Antibody Fv design against a C-type cytochrome

The target is a C-type cytochrome from unclassified Betaproteobacteria, possibly a single domain of the protein.

Target sequence: MRQIGLIAVLAGLGWTPLVHAQAEAVLKKDGCLKCHSVSAEKDGPSYKSVATKYKGNKEAMGKLEGELKKGMVGDKKHAAFKGSDAELKQVVEYILSR

Starting Fv, with heavy chain (HC) and light chain (LC) each numbered sequentially: VH: EVQLEQSGAELMKPGASVKISCKATGYTFTGHTMEWIKQRPGHSLEWIGEIEPYNGSTYYNEKVKGKVTFTADASSNTAYMQLSSLTSEDSAVYYCARVGLLGRYWGQGTTLTVSS VL: DIELTQSPATLSVTPGDSVSLSCRASQSVDFKLHWYQQKSHESPRLLIKYADNLLSGIPSRFSGSGSGTDFTLSINSVETEDFGVYFCQQRNDYPFTFGGGTKLDIK

A model of the two together, with the target as the first chain:
Amino acid sequence: MRQIGLIAVLAGLGWTPLVHAQAEAVLKKDGCLKCHSVSAEKDGPSYKSVATKYKGNKEAMGKLEGELKKGMVGDKKHAAFKGSDAELKQVVEYILSR
Amino acid sequence: EVQLEQSGAELMKPGASVKISCKATGYTFTGHTMEWIKQRPGHSLEWIGEIEPYNGSTYYNEKVKGKVTFTADASSNTAYMQLSSLTSEDSAVYYCARVGLLGRYWGQGTTLTVSS
Amino acid sequence: DIELTQSPATLSVTPGDSVSLSCRASQSVDFKLHWYQQKSHESPRLLIKYADNLLSGIPSRFSGSGSGTDFTLSINSVETEDFGVYFCQQRNDYPFTFGGGTKLDIK
């Protein structure tokens, strides 16, 4: 029983590269990478700078998911996320982990 | 203050290659994407593509694939655009432009003339 | 490629006139439309980001509006330094195409 929990943790570690690949595919498919990159400022901020801005912010997930779904970041227009809620959560987790 | 200084005018023969430079000062060169834009006399602006100097990642307009190569040298804060197999259609002013949240900075342009 | 059609091609006005310049996209670009001014022998200058965001340092007589496929640049009370060519650019999809330009001439 305790070893089943360890196997599940190790299986979870095997999912990390797959989860990142899925998030990257969603970012590309939905056109996010036309305005953003991980490391460089483009029309929008780099994802690393977004992750830094929200470092330690426990409410960042819900805030960003809500803003991207609405198509508003703060009081500024932003492209609305068109995918599923699960995809949106994956993308926000990916961005905030950068 | 952000400045992009481009290399000087070029007079080239058809079939040759040329490399245009864009030296950046006043900001962290590797922190911003650089774009290249073409303007033929009496024509509109034409987006050629972009480079991320941090990792050398590029995106090219499909119309210029095989003609144009972007590189960036972080040690000299300089972006480069090489054009190959020159024709008269390549005669234009070429601009580099830095993309950013607070606006857009343009180089002064480099005039390329391709003449037989 | 997303085509941008600017009209009119040339607009002749007297200083003090108010004008509107049109940019029409072949498909929706959402709000991702920029306006540039290019004076003779100069690099383009960004005036407006994302349809209606006037950049710092640009005179308040400039404004932008529109979304989707139809966009307008407005200049209230044209001044002599405003003459030149105006371009729109979409940044919704690669390649980030420009319109053909509208030349603003003195009458």
């Amino acid at each position: 029983m305790r070893q089943i929990g360890l196997i599940a943790v190790l299986a979870g570690l095997g999912w990390t590269p797959l989860v990142h690949a899925q998030a990257e595919a969603v970012l590309k498919k939905d056109g996010c990478l036309k305005c953003h990159s991980v490391s460089a400022e483009k029309d929008g901020p780099s994802y690393k700078s977004v992750a830094t801005k929200y470092k330690g912010n426990k409410e960042a997930m819900g805030k960003l998911e809500g803003e991207l779904k609405k198509g508003m970041v703060g009081d500024k227009k932003h492209a609305a996320f068109k995918g599923s809620d699960a995809e949106l959560k994956q993308v926000v987790e990916y961005i905030l982990s950068r | 203050e952000v400045q992009l200084e481009q290399s000087g005018a070029e007079l080239m023969k058809p079939g040759a290659s040329v490399k245009i430079s864009c030296k950046a000062t006043g900001y962290t060169f590797t922190g911003h994407t650089m774009e290249w834009i073409k303007q033929r006399p009496g024509h509109s602006l034409e987006w050629i593509g972009e480079i991320e100097p941090y990792n050398g990642s590029t995106y090219y307009n499909e119309k210029v694939k095989g003609k144009v190569t972007f590189t960036a040298d972080a040690s000299s804060n300089t972006a480069y655009m090489q054009l190959s197999s020159l024709t008269s259609e390549d005669s234009a002013v070429y601009y580099c432009a830095r993309v950013g949240l607070l606006g857009r900075y343009w180089g002064q342009g480099t005039t390329l003339t391709v003449s037989s | 490629d997303i085509e941008l059609t600017q009209s009119p091609a040339t607009l002749s006005v007297t200083p003090g006139d108010s004008v509107s310049l049109s940019c029409r996209a072949s498909q929706s670009v959402d709000f991702k439309l920029h306006w540039y001014q290019q004076k003779s022998h100069e690099s383009p200058r960004l005036l407006i980001k994302y349809a209606d965001n006037l950049l710092s340092g640009i005179p308040s007589r400039f404004s932008g509006s529109g979304s989707g496929t139809d966009f307008t640049l407005s200049i209230n009370s044209v001044e002599t330094e405003d003459f030149g060519v105006y371009f729109c650019q979409q940044r919704n999809d690669y390649p980030f195409t420009f319109g053909g330009g509208t030349k603003l001439d003195i009458k």

All structures and outcomes here come from computed predictions, not from measurements.

Judged against the starting design, which serves as the reference, LC F31→V with LC D93→P confers greatly diminished predicted binding. In the reference, LC F31 in CDR-L1 rests against target K77, H78 and A79, and LC D93 in CDR-L3 forms a salt bridge with target K34. The mutant cannot be placed reliably on the target. Valine offers less surface, and proline removes the charge and constrains the loop, so either could be responsible.

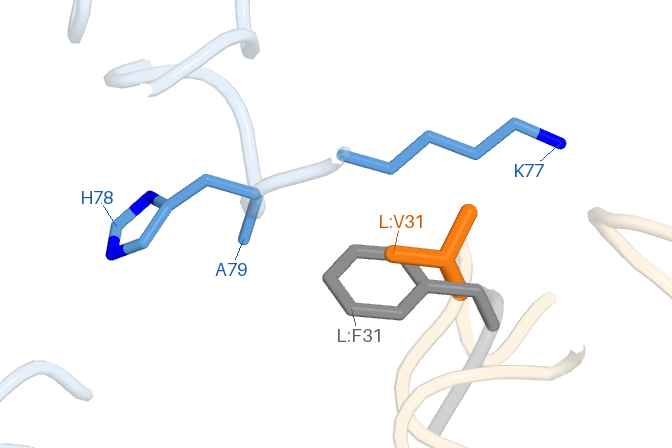
LC F31→V beside target K77, H78 and A79, with the old side chain gray, the new one orange and target residues blue. Here and below, any dashes link polar atoms that lie close in one sampled model; the discussion ignores those that don't recur across predictions.

In terms of predicted binding, HC E50→N with LC F31→N is a step backward. HC E50 in CDR-H2 pairs with the charge of target K42, while LC F31 covers the target's K77–A79 stretch, and neither asparagine holds a lasting contact. HC E52 also leaves target A40, and LC D52 loses its salt bridge to target K77. A new hydrogen bond from LC Y50 to the backbone of target D43 apparently cannot compensate.

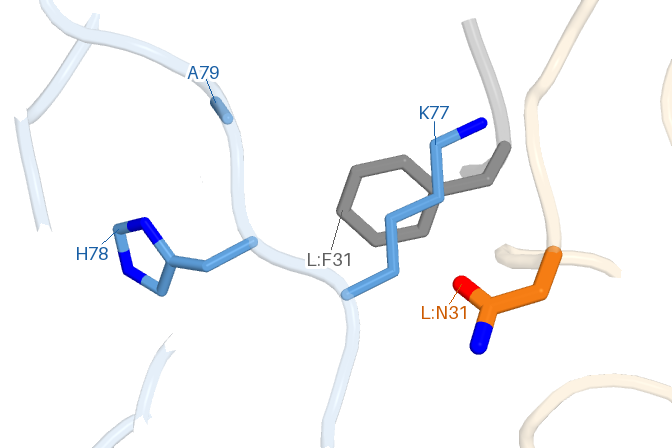
LC F31→N with target K77, H78 and A79.

LC F31→Y with LC F96→L is predicted to leave the Fv a far poorer binder. The original rings lie against target K77–A79 and K34 respectively, and the mutant has no dependable bound structure. The added hydroxyl may fit badly, or leucine may fail to replace the flat face against the lysine. With both changed, the cause stays open.

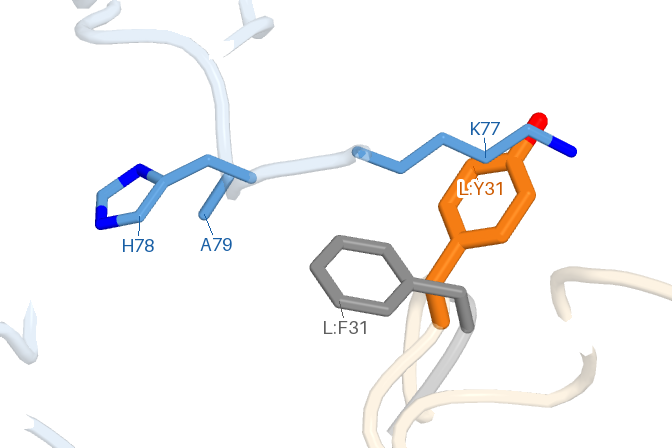
LC F31→Y with target K77, H78 and A79.

Here HC H32→F with LC N92→D raises predicted binding, and this mutant becomes the reference. HC position 32 in CDR-H1 lies against target E41 before and after, LC position 92 only grazes target K34, and LC R91 stops packing against target D43. The contacts do not explain the gain. Phenylalanine may suit the glutamate's methylene groups, or aspartate may attract the lysine from a distance.

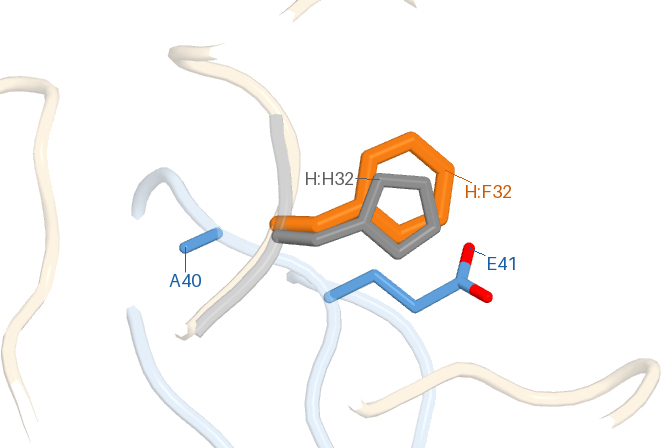
HC H32→F with target A40 and E41.

Judged against the reference, HC T33→V with HC L102→T confers improved predicted binding, and both edits carry forward. HC V33 keeps the threonine's backbone hydrogen bond to target E41 and its packing against target K42. In CDR-H3, HC position 102 goes from brushing target E41 to having no consistent partner. Swapping a hydroxyl for a methyl beside the lysine's hydrocarbon stem could help, though the edits are not separated.

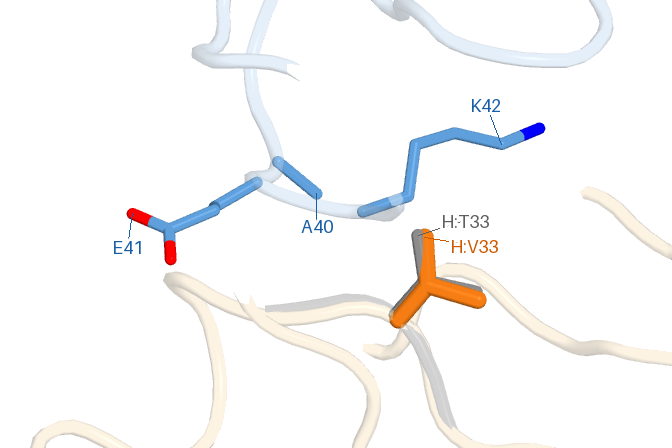
HC T33→V with target A40, E41 and K42.

For predicted binding, HC V33→T with HC L101→F is a step back from the reference. The restored threonine adds a hydrogen bond to the backbone of target E41. HC F101 keeps the leucine's hydrogen bond to target E41 and its packing on E41, G44 and P45, and adds a backbone bond to target K42. The extra bonds bring no net benefit, perhaps because the hydroxyl is costly to bury or the ring is too bulky.

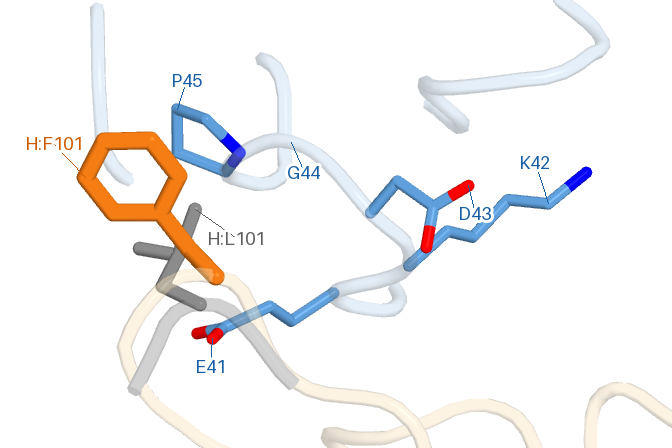
HC L101→F along target E41 to P45.

HC L101→F with LC Y94→R is expected to make a much poorer binder. The phenylalanine again keeps the leucine's contacts and adds the backbone bond. LC Y94 lies against target K34 and hydrogen-bonds to target K42, whereas arginine does neither and brings a positive charge close to K42. The salt bridge from HC E50 to that lysine also disappears. Repulsion is a likely contributor, although the phenylalanine may share the blame.

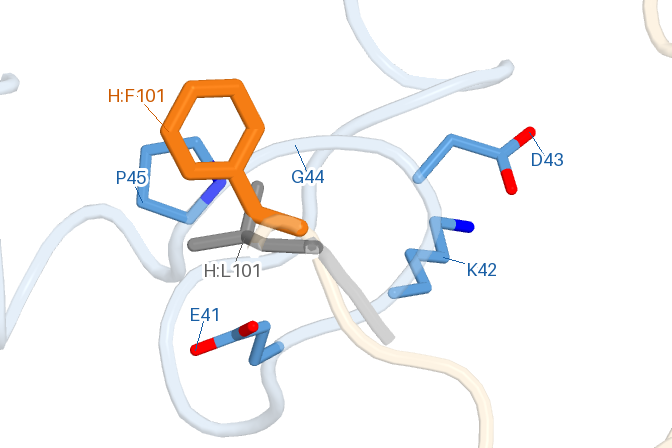
HC L101→F with target E41, K42, D43, G44 and P45.

Here HC F32→L with LC D92→Y lowers predicted binding. Leucine still lies against target E41, and tyrosine, like aspartate, hardly reaches target K34, so the contacts give no clear reason. The loss of the HC ring or the added bulk in CDR-L3 could matter.

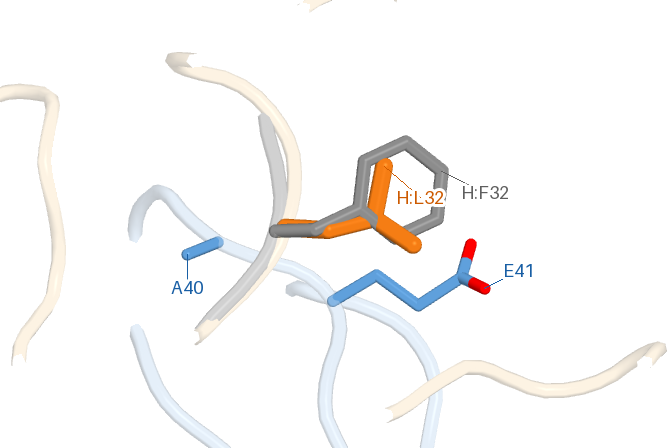
HC F32→L with target A40 and E41.

Judged against the reference, HC V99→S with LC D92→S confers essentially no change in predicted binding, and the reference stands. HC V99 in CDR-H3 touches target K42 and D43, while the smaller serine keeps only K42. LC position 92 stays marginal to target K34. Neither that packing on D43 nor the aspartate's charge appears essential.

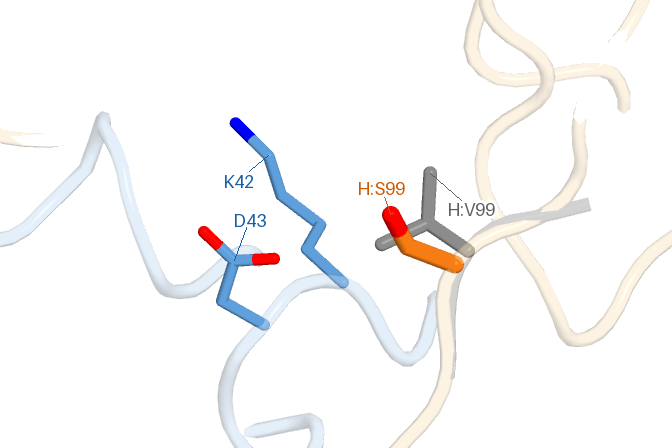
HC V99→S with target K42 and D43.

In terms of predicted binding, HC L101→V with LC Y50→W is an improvement and gives the new reference. Valine preserves the leucine's backbone hydrogen bond to target E41 and its packing on E41, G44 and P45. In CDR-L2, where tyrosine only skims target D43, the larger tryptophan settles against it and makes a hydrogen bond involving backbone with target K77. These new contacts offer a plausible explanation, but the compact valine may contribute too.

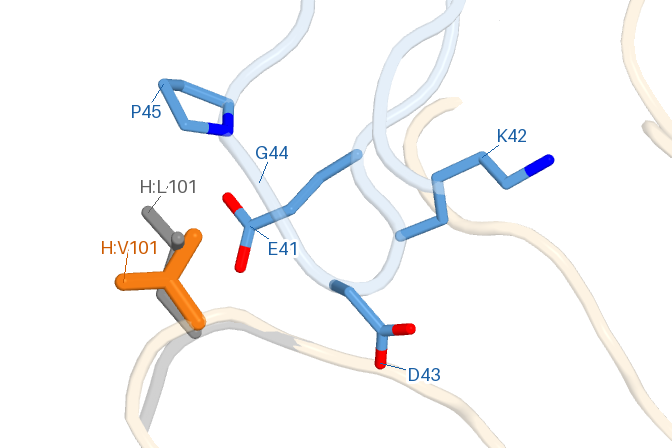
HC L101→V along target E41 to P45.

HC G31→R with HC V33→K is predicted to leave the Fv a poorer binder. Both positions keep their backbone hydrogen bonds to target E41, but the arginine gains no salt bridge with it. HC K33 still lies against target K42, now with like charges close together. That repulsion may account for the decline, as may the loss of glycine's flexibility.

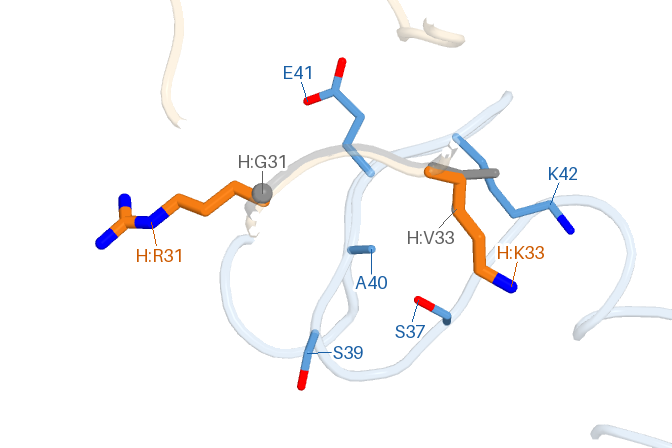
HC V33→K and HC G31→R with target S37, S39, A40, E41 and K42.

Here HC E52→L with LC F31→W keeps predicted binding about steady, and neither edit is retained. Leucine trades target A40 for S37 and K42, while HC Y54 picks up A40. Tryptophan covers target K77 and H78 but not A79, and LC W50 loses its hydrogen bond to K77. The gains and losses may cancel, and a larger ring seems tolerable at LC position 31.

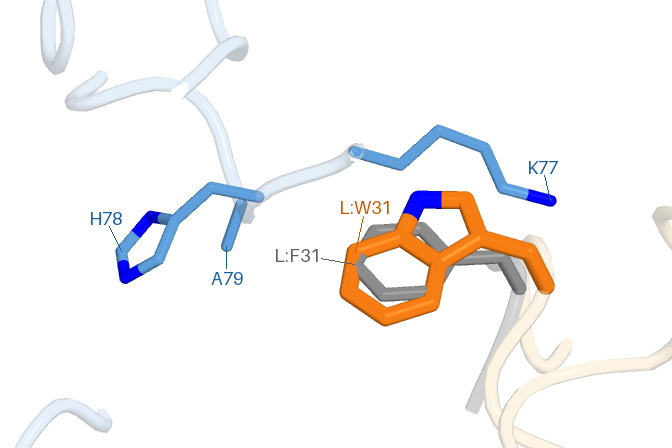
LC F31→W with target K77, H78 and A79.

Judged against the reference, HC E52→T with HC V101→N confers diminished predicted binding. The shorter threonine scarcely reaches target A40. Asparagine keeps its contacts with target E41 and adds a backbone bond to K42, but gives up G44 and P45. A polar amide is probably a poor partner for that glycine–proline surface, though both edits cost packing.

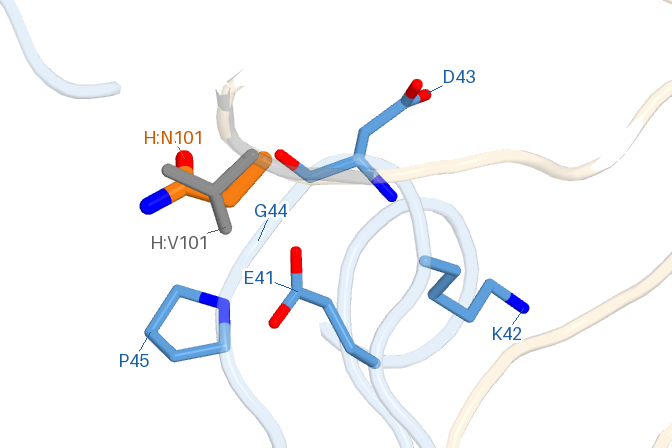
HC V101→N along target E41 to P45.

For predicted binding, HC F32→Y with HC V101→T is neither a clear gain nor a clear loss, so the reference stays. Tyrosine meets target E41 as phenylalanine does. Threonine, shaped much like valine, keeps the packing on target E41, G44 and P45 and adds a hydrogen bond to E41. Polarity seems acceptable here when the packing survives.

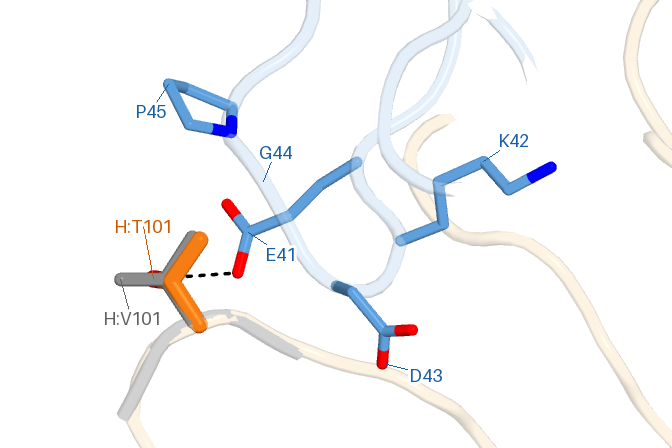
HC V101→T along target E41 to P45.

HC R104→I with LC Y94→F is expected to leave binding much as it is, and the pair is not kept. HC R104 only brushes target D43, and isoleucine has no regular contact. LC F94 stays against target K34 but lacks the hydroxyl that bonds to K42. Meanwhile HC V101 gains a backbone bond to target K42, and LC R91 packs against target D43 again, which may offset the loss.

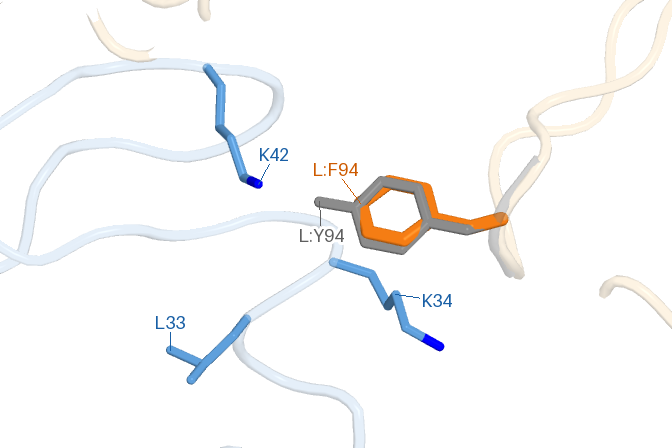
LC Y94→F with target L33, K34 and K42.

Here HC F32→Y with HC T102→S holds predicted binding roughly level, leaving the reference in place. The ring remains against target E41, and threonine and serine are both at the very edge of that residue. The tyrosine hydroxyl finds no new partner on the target, consistent with the neutral outcome.

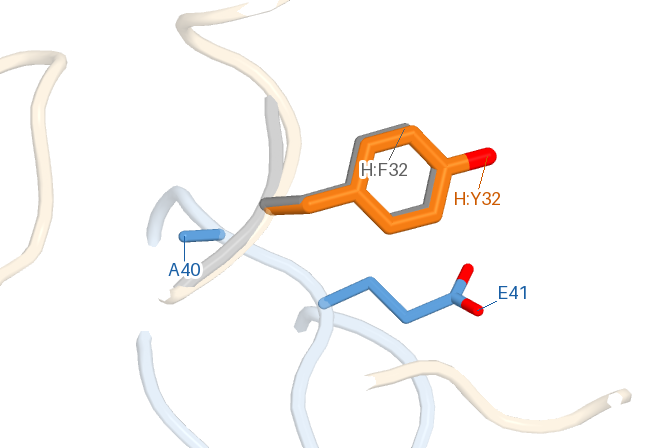
HC F32→Y with target A40 and E41.

Judged against the reference, HC V101→I with LC Y94→F confers no appreciable change in predicted binding and is not adopted. Isoleucine reproduces the valine's contacts with target E41, G44 and P45. Phenylalanine again keeps target K34 and drops the hydrogen bond to K42, this time with no gains elsewhere, suggesting that the ring matters more than its hydroxyl.

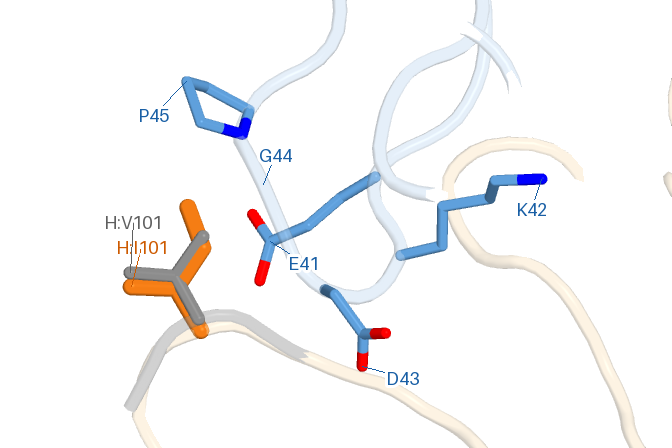
HC V101→I along target E41 to P45.

The best design overall carries HC H32→F, T33→V, L101→V and L102→T with LC Y50→W and N92→D. Its interface is confidently modelled, and its predicted binding is far better than that of the starting Fv.

Final sequence: VH: EVQLEQSGAELMKPGASVKISCKATGYTFTGFVMEWIKQRPGHSLEWIGEIEPYNGSTYYNEKVKGKVTFTADASSNTAYMQLSSLTSEDSAVYYCARVGVTGRYWGQGTTLTVSS VL: DIELTQSPATLSVTPGDSVSLSCRASQSVDFKLHWYQQKSHESPRLLIKWADNLLSGIPSRFSGSGSGTDFTLSINSVETEDFGVYFCQQRDDYPFTFGGGTKLDIK

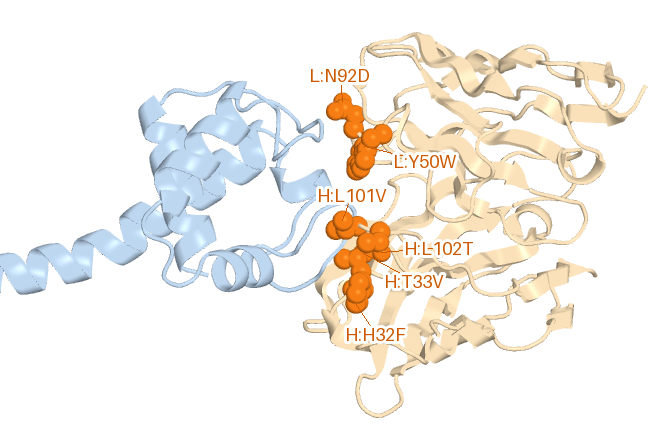
The final complex, with the target pale blue, the binder pale orange and side chains that differ from the start shown as orange spheres.

The predictions favor a binder that holds the target's S39–P45 loop with the HC and reaches K34, D43 and K77–A79 with the LC. Target E41 is held by backbone hydrogen bonds from HC positions 31, 33 and 101. Around it, the favored side chains are phenylalanine or tyrosine at HC 32, valine at HC 33, and a beta-branched residue at HC 101 that covers target G44 and P45. On the LC, the predictions favor phenylalanine or tryptophan at 31, tryptophan at 50, and aromatic rings at 94 and 96 against target K34.

The favored designs also keep complementary charges, with HC E50 facing target K42, and LC D52, R91 and D93 facing target K77, D43 and K34 respectively. HC 99, HC 104 and LC 92 appear to allow some variation. The predictions argue against positive charge near target K42, small side chains at LC 31, and phenylalanine or asparagine at HC 101, and extra hydrogen bonds are no sure sign of improvement. Because every mutant combines two edits, these preferences for individual positions remain inferences.